Researcher: The target is a bacterial NUDIX domain-containing protein.

Target sequence: MQRQYPNYPIPAVSGLIINPQGEVLLVQRAHEPGKGQWSLPGGMVNLGETLQQALRREVEEECGIKIEVIKLLAAFDRIFRDDKGSINYHYVVINFLCRWKSGLLCTGSDSKDARWYRPEELSMLDITPGVGEFILQTYAEENIK

Starting minibinder: DPEVEESIRLMRQLIQLFLEQGDYSLAKGAARKLEQFLNGDPETQARYIRQGKPPYAFHMKEAEEERRRRQ

Structure prediction before any mutation:
């Protein structure tokens, strides 16, 4: 499926992934849109996958860990326009709360970096707009310690 | 550096454990992590050492419990 200048919105997933130490997983984007920003790990849904299958696959491939998907948290529209006003990216992103299950965090080929962060560290990061607030709200609502 | 050497040993142990368990995706991820660790600056290495201790402990405990269940 073409990611740039798509004929249709592209279905995607992302995960708010918490480890036993109460840290959240963030990845630094290597490519546009949002190159260099920290955001939640995820990727496109392949034909034949459920949303949860796609998320587990993407996280395993790009972060080297297995996760337990807990619950649906939100749906986001990610719509980006070029200098001429044409839509150059359009994702519909379904986000899930997840827990680390196994594996050792590594950085995949599609990211510049991947790190565990305490929620109090998020203000120091160049985070995709809205993601930091979403994480903090989720920590409060789910009583994550 | 003793902590660096210990971390390398533990990552190699995890890779072998994942291979023995048939979890080739986790083994590949651990190998990638080891490569990134070896190429990392000291600050990156210190972070990896600190954040790697809980998952090392978890996997070693799980492996020991699994061996006991099989006996």
């Amino acid at each position: 499926m073409q990611r740039q200048y798509p004929n249709y919105p592209i279905p995607a997933v992302s995960g708010l992934i918490i480890n036993p130490q109460g840290e959240v997983l963030l990845v630094q984007r290597a490519h546009e849109p949002g190159k260099g920003q920290w955001s939640l790990p995820g990727g496109m849904v392949n034909l034949g996958e459920t949303l949860q299958q796609a998320l587990r696959r993407e996280v395993e491939e790009e972060c080297g860990i297995k996760i337990e998907v807990i619950k649906l948290l939100a749906a986001f529209d990610r719509i980006f326009r070029d200098d001429k006003g044409s839509i150059n990216y359009h994702y519909v992103v379904i986000n899930f709360l997840c827990r680390w299950k196994s594996g050792l965090l590594c950085t995949g080929s599609d990211s510049k970096d991947a790190r565990w962060y305490r929620p109090e560290e998020l203000s120091m990061l160049d985070i995709t707009p809205g993601v930091g607030e979403f994480i903090l709200q989720t920590y409060a609502e789910e009583n994550i310690k | 550096d003793p902590e660096v050497e210990e971390s390398i040993r533990l990552m190699r142990q995890l890779i072998q454990l994942f291979l023995e368990q048939g979890d080739y995706s986790l083994a590949k991820g651990a190998a990638r992590k080891l490569e990134q660790f070896l190429n990392g600056d000291p600050e990156t290495q210190a972070r990896y050492i600190r954040q790697g201790k809980p998952p090392y402990a978890f996997h070693m405990k799980e492996a020991e419990e699994e061996r006991r269940r099989r006996q």

Modeller: All structures and binding effects here are computed rather than measured.

Researcher: What does K33Y do in the binder?

Modeller: It is predicted to improve binding and becomes the baseline. Lysine lies against target L104, L105 and C106, hydrogen bonding to the L105 backbone. Tyrosine loses that bond but covers the same residues, and its ring probably suits this nonpolar stretch better. Binder L14 also replaces M11 against target L104.

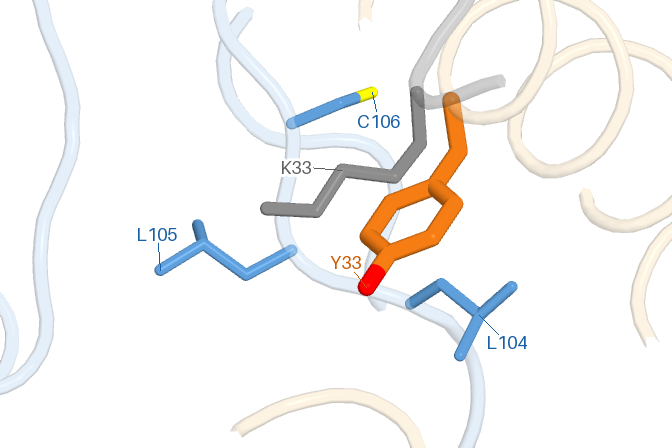
K33Y beside target L104, L105 and C106, with the old side chain gray, the new one orange and target residues blue. Only one of the repeated predictions is pictured each time, with dashes for its possible hydrogen bonds; the text follows the consensus of the predictions, so the two can differ.

Researcher: How does L26W+R47S+F58P compare?

Modeller: It ranks far lower, with no reliable placement on the target. In the baseline, L26 rests against target K66 and S102, R47 pairs with target D113, and F58 meets target W100. Tryptophan may crowd the first site, serine lacks the charge, and proline may disturb helix 3, but their effects cannot be separated.

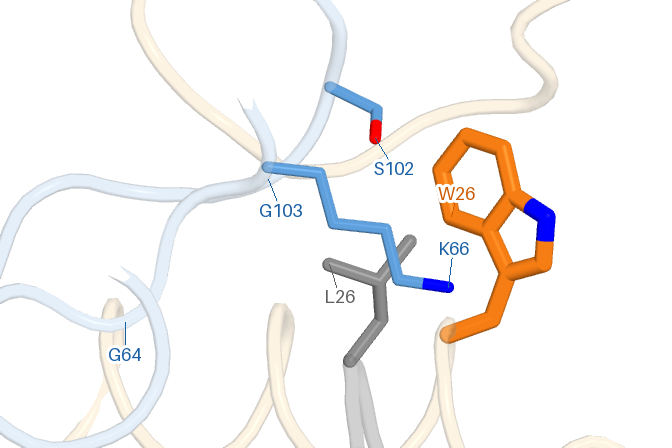
L26W overlaid on the baseline pose, near target K66 and S102.

Researcher: And L26D+R32I+Q36K?

Modeller: Predicted binding is much worse, and the pose is uncertain. Baseline R32 hydrogen bonds to the backbone of target E61 and T107, and Q36 to that of T107. Isoleucine's side chain cannot make such bonds, while aspartate puts a charge where leucine provides packing. Either could contribute.

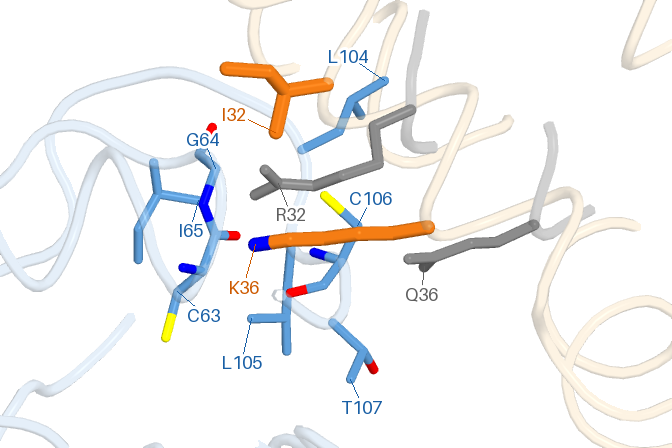
R32I and Q36K overlaid on the baseline pose, near target C106 and T107.

Researcher: What about L26V+R32N+G52D?

Modeller: These are predicted to be severely damaging, leaving no dependable pose. Valine and asparagine may be too short to keep the contacts of L26 and R32. Aspartate also adds charge where G52, in helix 3, grazes the hydrophobic target L104.

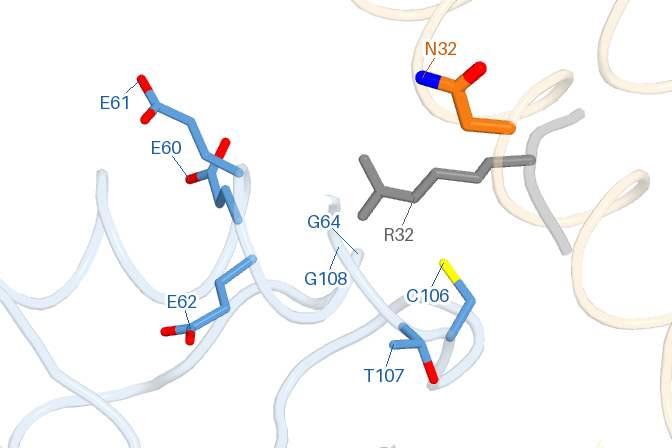
R32N overlaid on the baseline pose, near target E61, C106 and T107.

Researcher: Where does Y48W+Q51P+P55K land?

Modeller: Far lower in the ranking, without a clear binding mode. In the baseline, Y48 skims target L105 to T107, Q51 bonds to the target L105 backbone, and P55 nestles against target W100 and L104. A proline within helix 3, or a lysine facing that hydrophobic pair, could be costly.

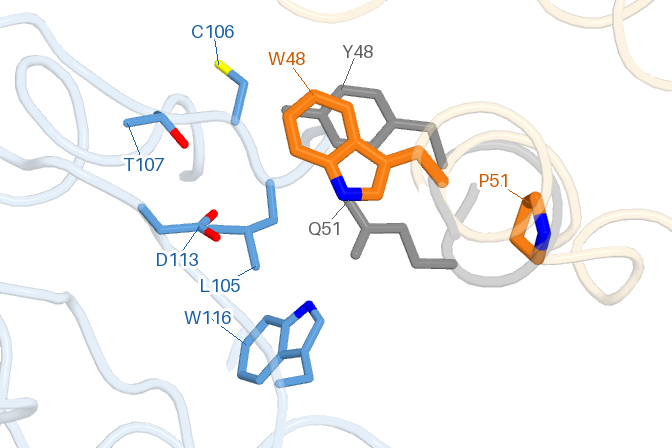
Y48W and Q51P overlaid on the baseline pose, near target L105, T107 and W116.

Researcher: What happens with S25N+G52V+H59S?

Modeller: The variant is predicted to bind much worse. N25 retains the hydrogen bond to target E60, and V52 presses against target L104. However, S59 loses histidine's contact with target S102 and its bond to the G103 backbone, and binder P55 leaves target W100 and L104. Valine's bulk may displace helix 3, though it is not tested alone.

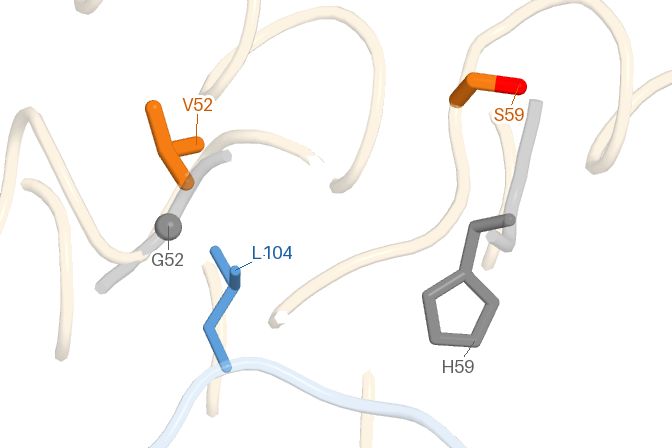
H59S and G52V near target L104, with the baseline binder overlaid on the new pose.

Researcher: How about L14A+R32Y+H59R?

Modeller: This set is predicted to be strongly deleterious, and no trustworthy pose emerges. Alanine shortens the helix 1 side chain touching target L104. Tyrosine and arginine may also fail to reproduce the bonds that R32 and H59 make with the target backbone.

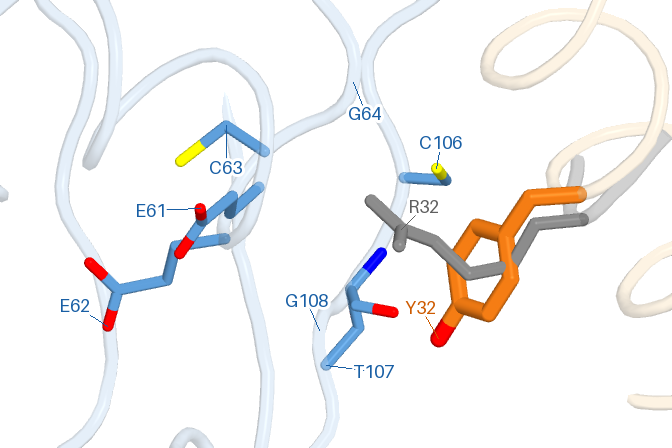
R32Y overlaid on the baseline pose, near target E61, C106 and T107.

Researcher: What does Q51E do by itself?

Modeller: It is predicted to impair binding. Glutamine hydrogen bonds to the target L105 backbone, whereas glutamate only brushes target L105 and W116. Losing the amide's hydrogen bond donor is a plausible cause, despite a new bond from binder Q36 to target T107.

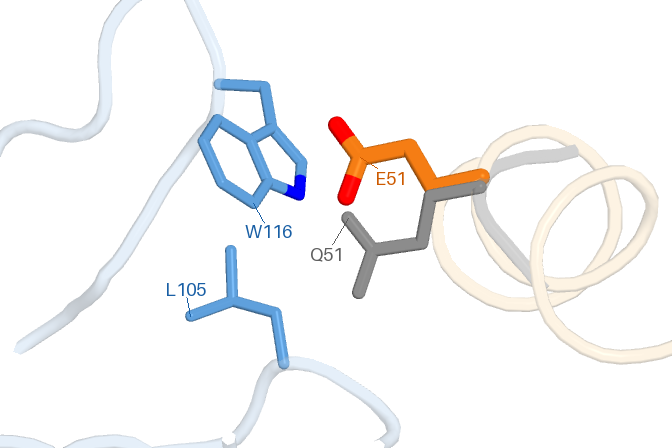
Q51E near target L105 and W116.

Researcher: And Q36T+P55M+H59Y?

Modeller: That ranks far lower, with its position unresolved. Threonine may fall short of target T107, which Q36 reaches. The bulkier methionine and tyrosine may not fit where P55 and H59 meet the target between W100 and L104.

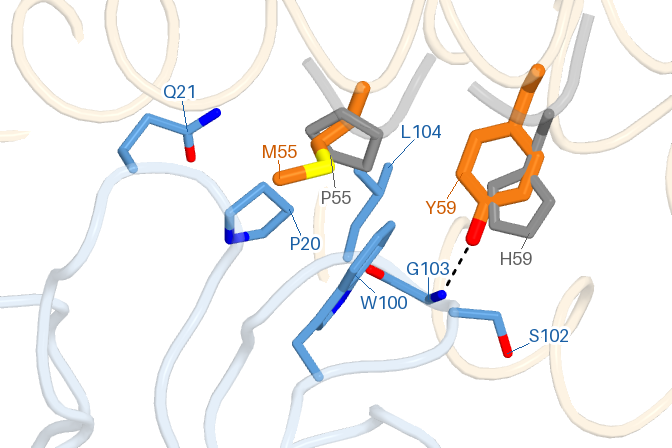
H59Y and P55M near target W100, S102, G103 and L104.

Researcher: How does L26Q+R32Y+E43Y fare?

Modeller: It is predicted to impair binding greatly, and no convincing complex forms. Glutamine makes position 26 polar, R32Y removes the arginine that bonds to the target backbone, and E43Y removes an acid lying near target R115. No single substitution can be blamed.

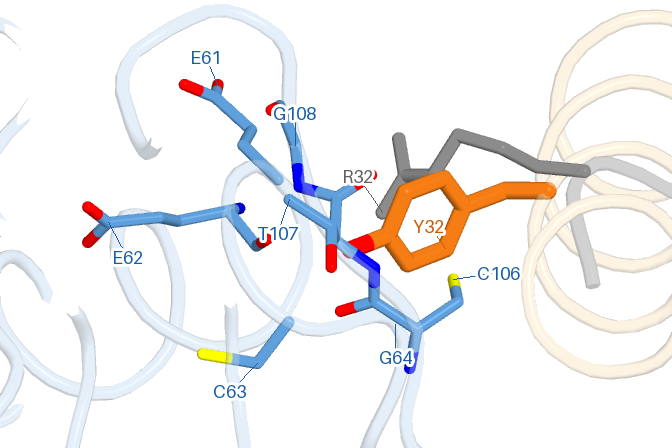
R32Y overlaid on the baseline pose, beside target E61, C106 and T107.

Researcher: What about Q51E+P54E+P55A?

Modeller: The combination is predicted to be beneficial and becomes the baseline. E51 again loses the bond to target L105, E54 loosens contact with target Q21, and A55 keeps target L104 but loses W100. Binder Q36 gains a bond to target T107, as with Q51E alone, so contacts do not explain the improvement. Since Q51E alone ranks lower, replacing one or both prolines probably helps, perhaps by making helix 3 more regular.

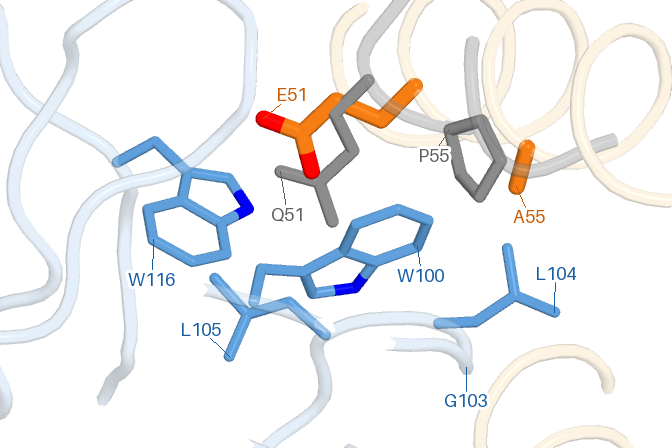
P55A and Q51E near target W100, L104, L105 and W116.

Researcher: From there, what does R47Y+Y48R+E54L do?

Modeller: It is predicted to bind worse. Y47 and R48 bond to the backbone of target W116 and L105, respectively, and L54 settles against target Q21. Losing R47's salt bridge to target D113, or the ring at position 48, may outweigh those gains.

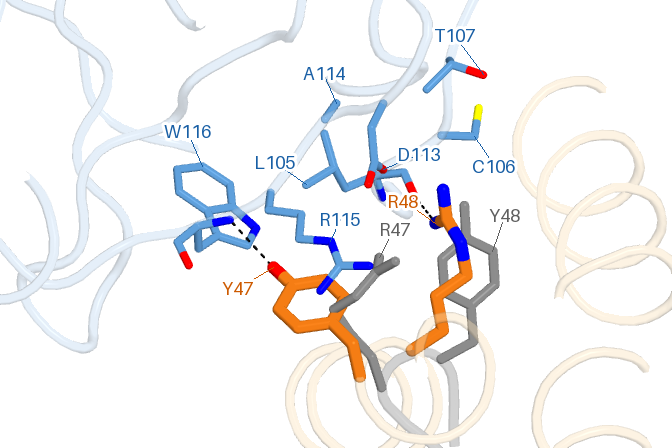
R47Y and Y48R near target L105, D113, R115 and W116.

Researcher: And S25P+R47M+Y48W?

Modeller: The prediction is heavily damaging, with no secure pose. Proline lacks the hydroxyl that S25 offers target E60, methionine cannot form a salt bridge with target D113, and tryptophan may be too large beside target L105 to T107.

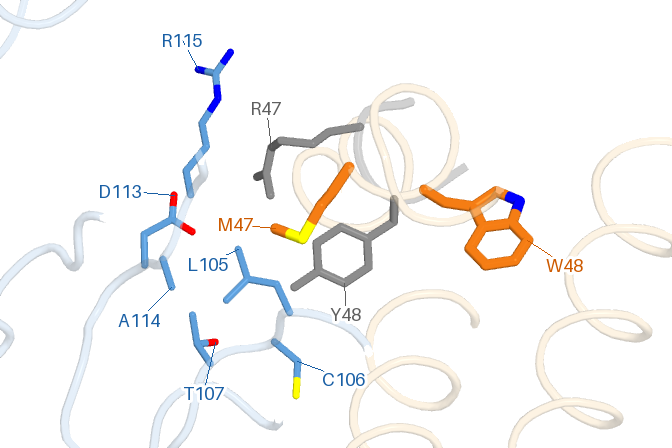
R47M and Y48W near target L105, T107, D113 and R115.

Researcher: What is the effect of Q13E?

Modeller: It is predicted to be neutral, so the baseline stays. Neither side chain at this helix 1 position makes lasting contact with the target, which probably explains why the charge matters little.

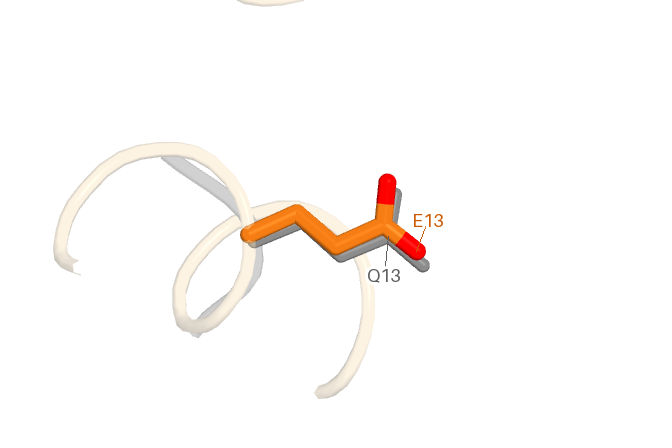
Q13E, with no target residue close enough to draw.

Researcher: How does R32N+Q36K+E51K rank?

Modeller: Much lower. N32 loses arginine's bonds to the backbone of target E61 and T107 and scarcely reaches C106. K36 still bonds to target T107, though no longer to its backbone, and binder R47 parts from target D113. K51 gains a salt bridge with target E23 and contact with W116, apparently too little to compensate.

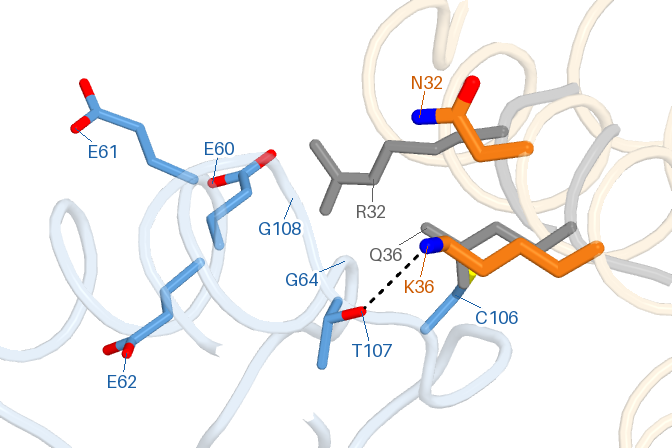
R32N and Q36K near target E61, C106 and T107.

Researcher: What about Y48E?

Modeller: It is predicted to be strongly deleterious. Tyrosine touches target L105, C106 and T107 only lightly, but glutamate makes no stable target contact, and binder R47 loses its salt bridge to target D113. The ring may support the local packing more than its light contacts suggest.

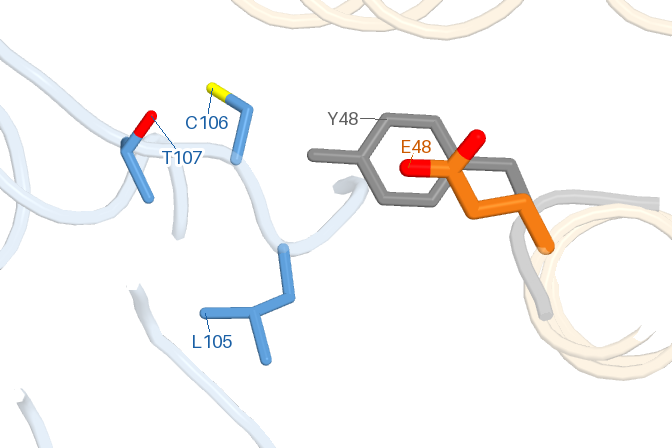
Y48E near target L105, C106 and T107.

Researcher: And D23Y+E51F+F58M?

Modeller: Binding is predicted to be far worse, with the placement in doubt. Tyrosine removes the acid that pairs with target K66, methionine replaces the ring against target W100, and phenylalanine adds bulk near target W116. Any of these could matter.

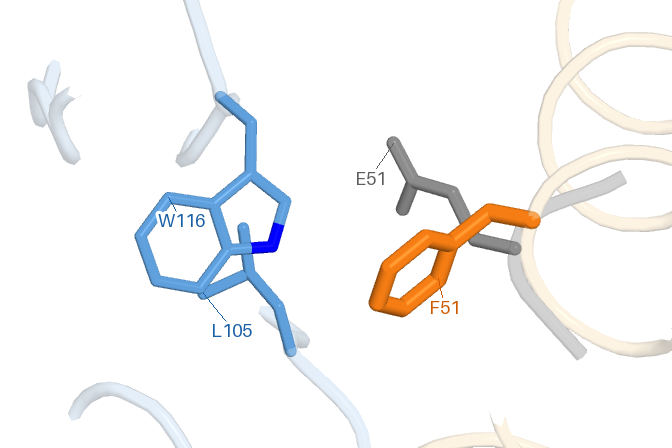
E51F overlaid on the baseline pose, near target L105 and W116.

Researcher: What does S7A+L10Q+Q16E do?

Modeller: It is predicted to be advantageous and becomes the baseline. None of these helix 1 positions steadily touches the target before or after, so contacts offer no explanation. An indirect effect on the helix is possible, since alanine favors helices more than serine does.

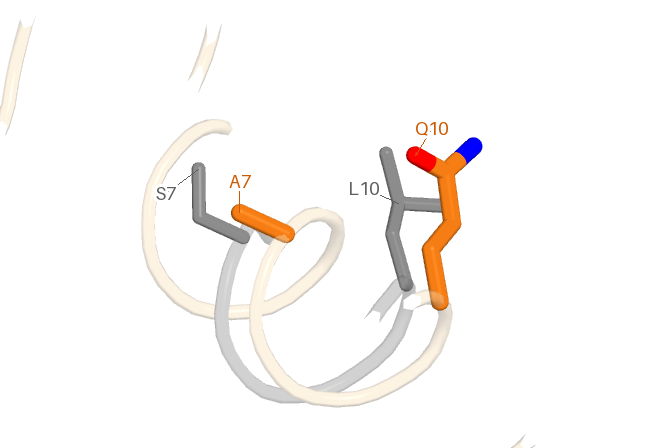
S7A and L10Q, with no target residue close enough to draw.

Researcher: Which design is best overall?

Modeller: That variant, which carries S7A+L10Q+Q16E+K33Y+Q51E+P54E+P55A. It is predicted to bind far better than the start, with a confidently modelled interface.

Final sequence: DPEVEEAIRQMRQLIELFLEQGDYSLAKGAARYLEQFLNGDPETQARYIREGKEAYAFHMKEAEEERRRRQ

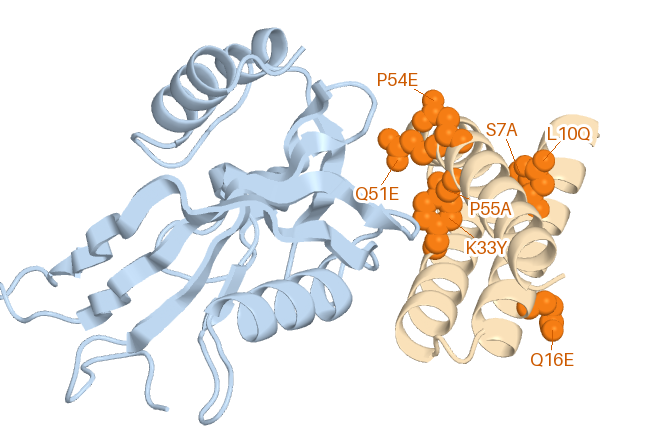
The final complex, with the target pale blue, the binder pale orange and side chains that differ from the start as orange spheres.

Researcher: What does this target want from a binder?

Modeller: The predictions favor nonpolar coverage of target L104 to C106, supplied by binder Y33, L14 and a small A55. The aromatic at 33 is supported by a single substitution, as is keeping tyrosine rather than glutamate at 48. Nearby, binder L26 lies against target K66 and S102, and F58 against target W100.

Around that patch, the favored design uses polar side chains to reach the target backbone: R32 to E61, Q36 to T107 and H59 to G103. Binder S25 bonds to target E60, while the acids D23 and E43 pair with target K66 and R115. Evidence for these positions, and for L14, L26 and F58, comes from grouped substitutions, so their individual importance is uncertain.

The predictions argue against combinations that replace L26, R32 or H59, or that introduce helical prolines. They favor E51 only when accompanied by E54 and A55, and extra contacts alone do not ensure a higher rank.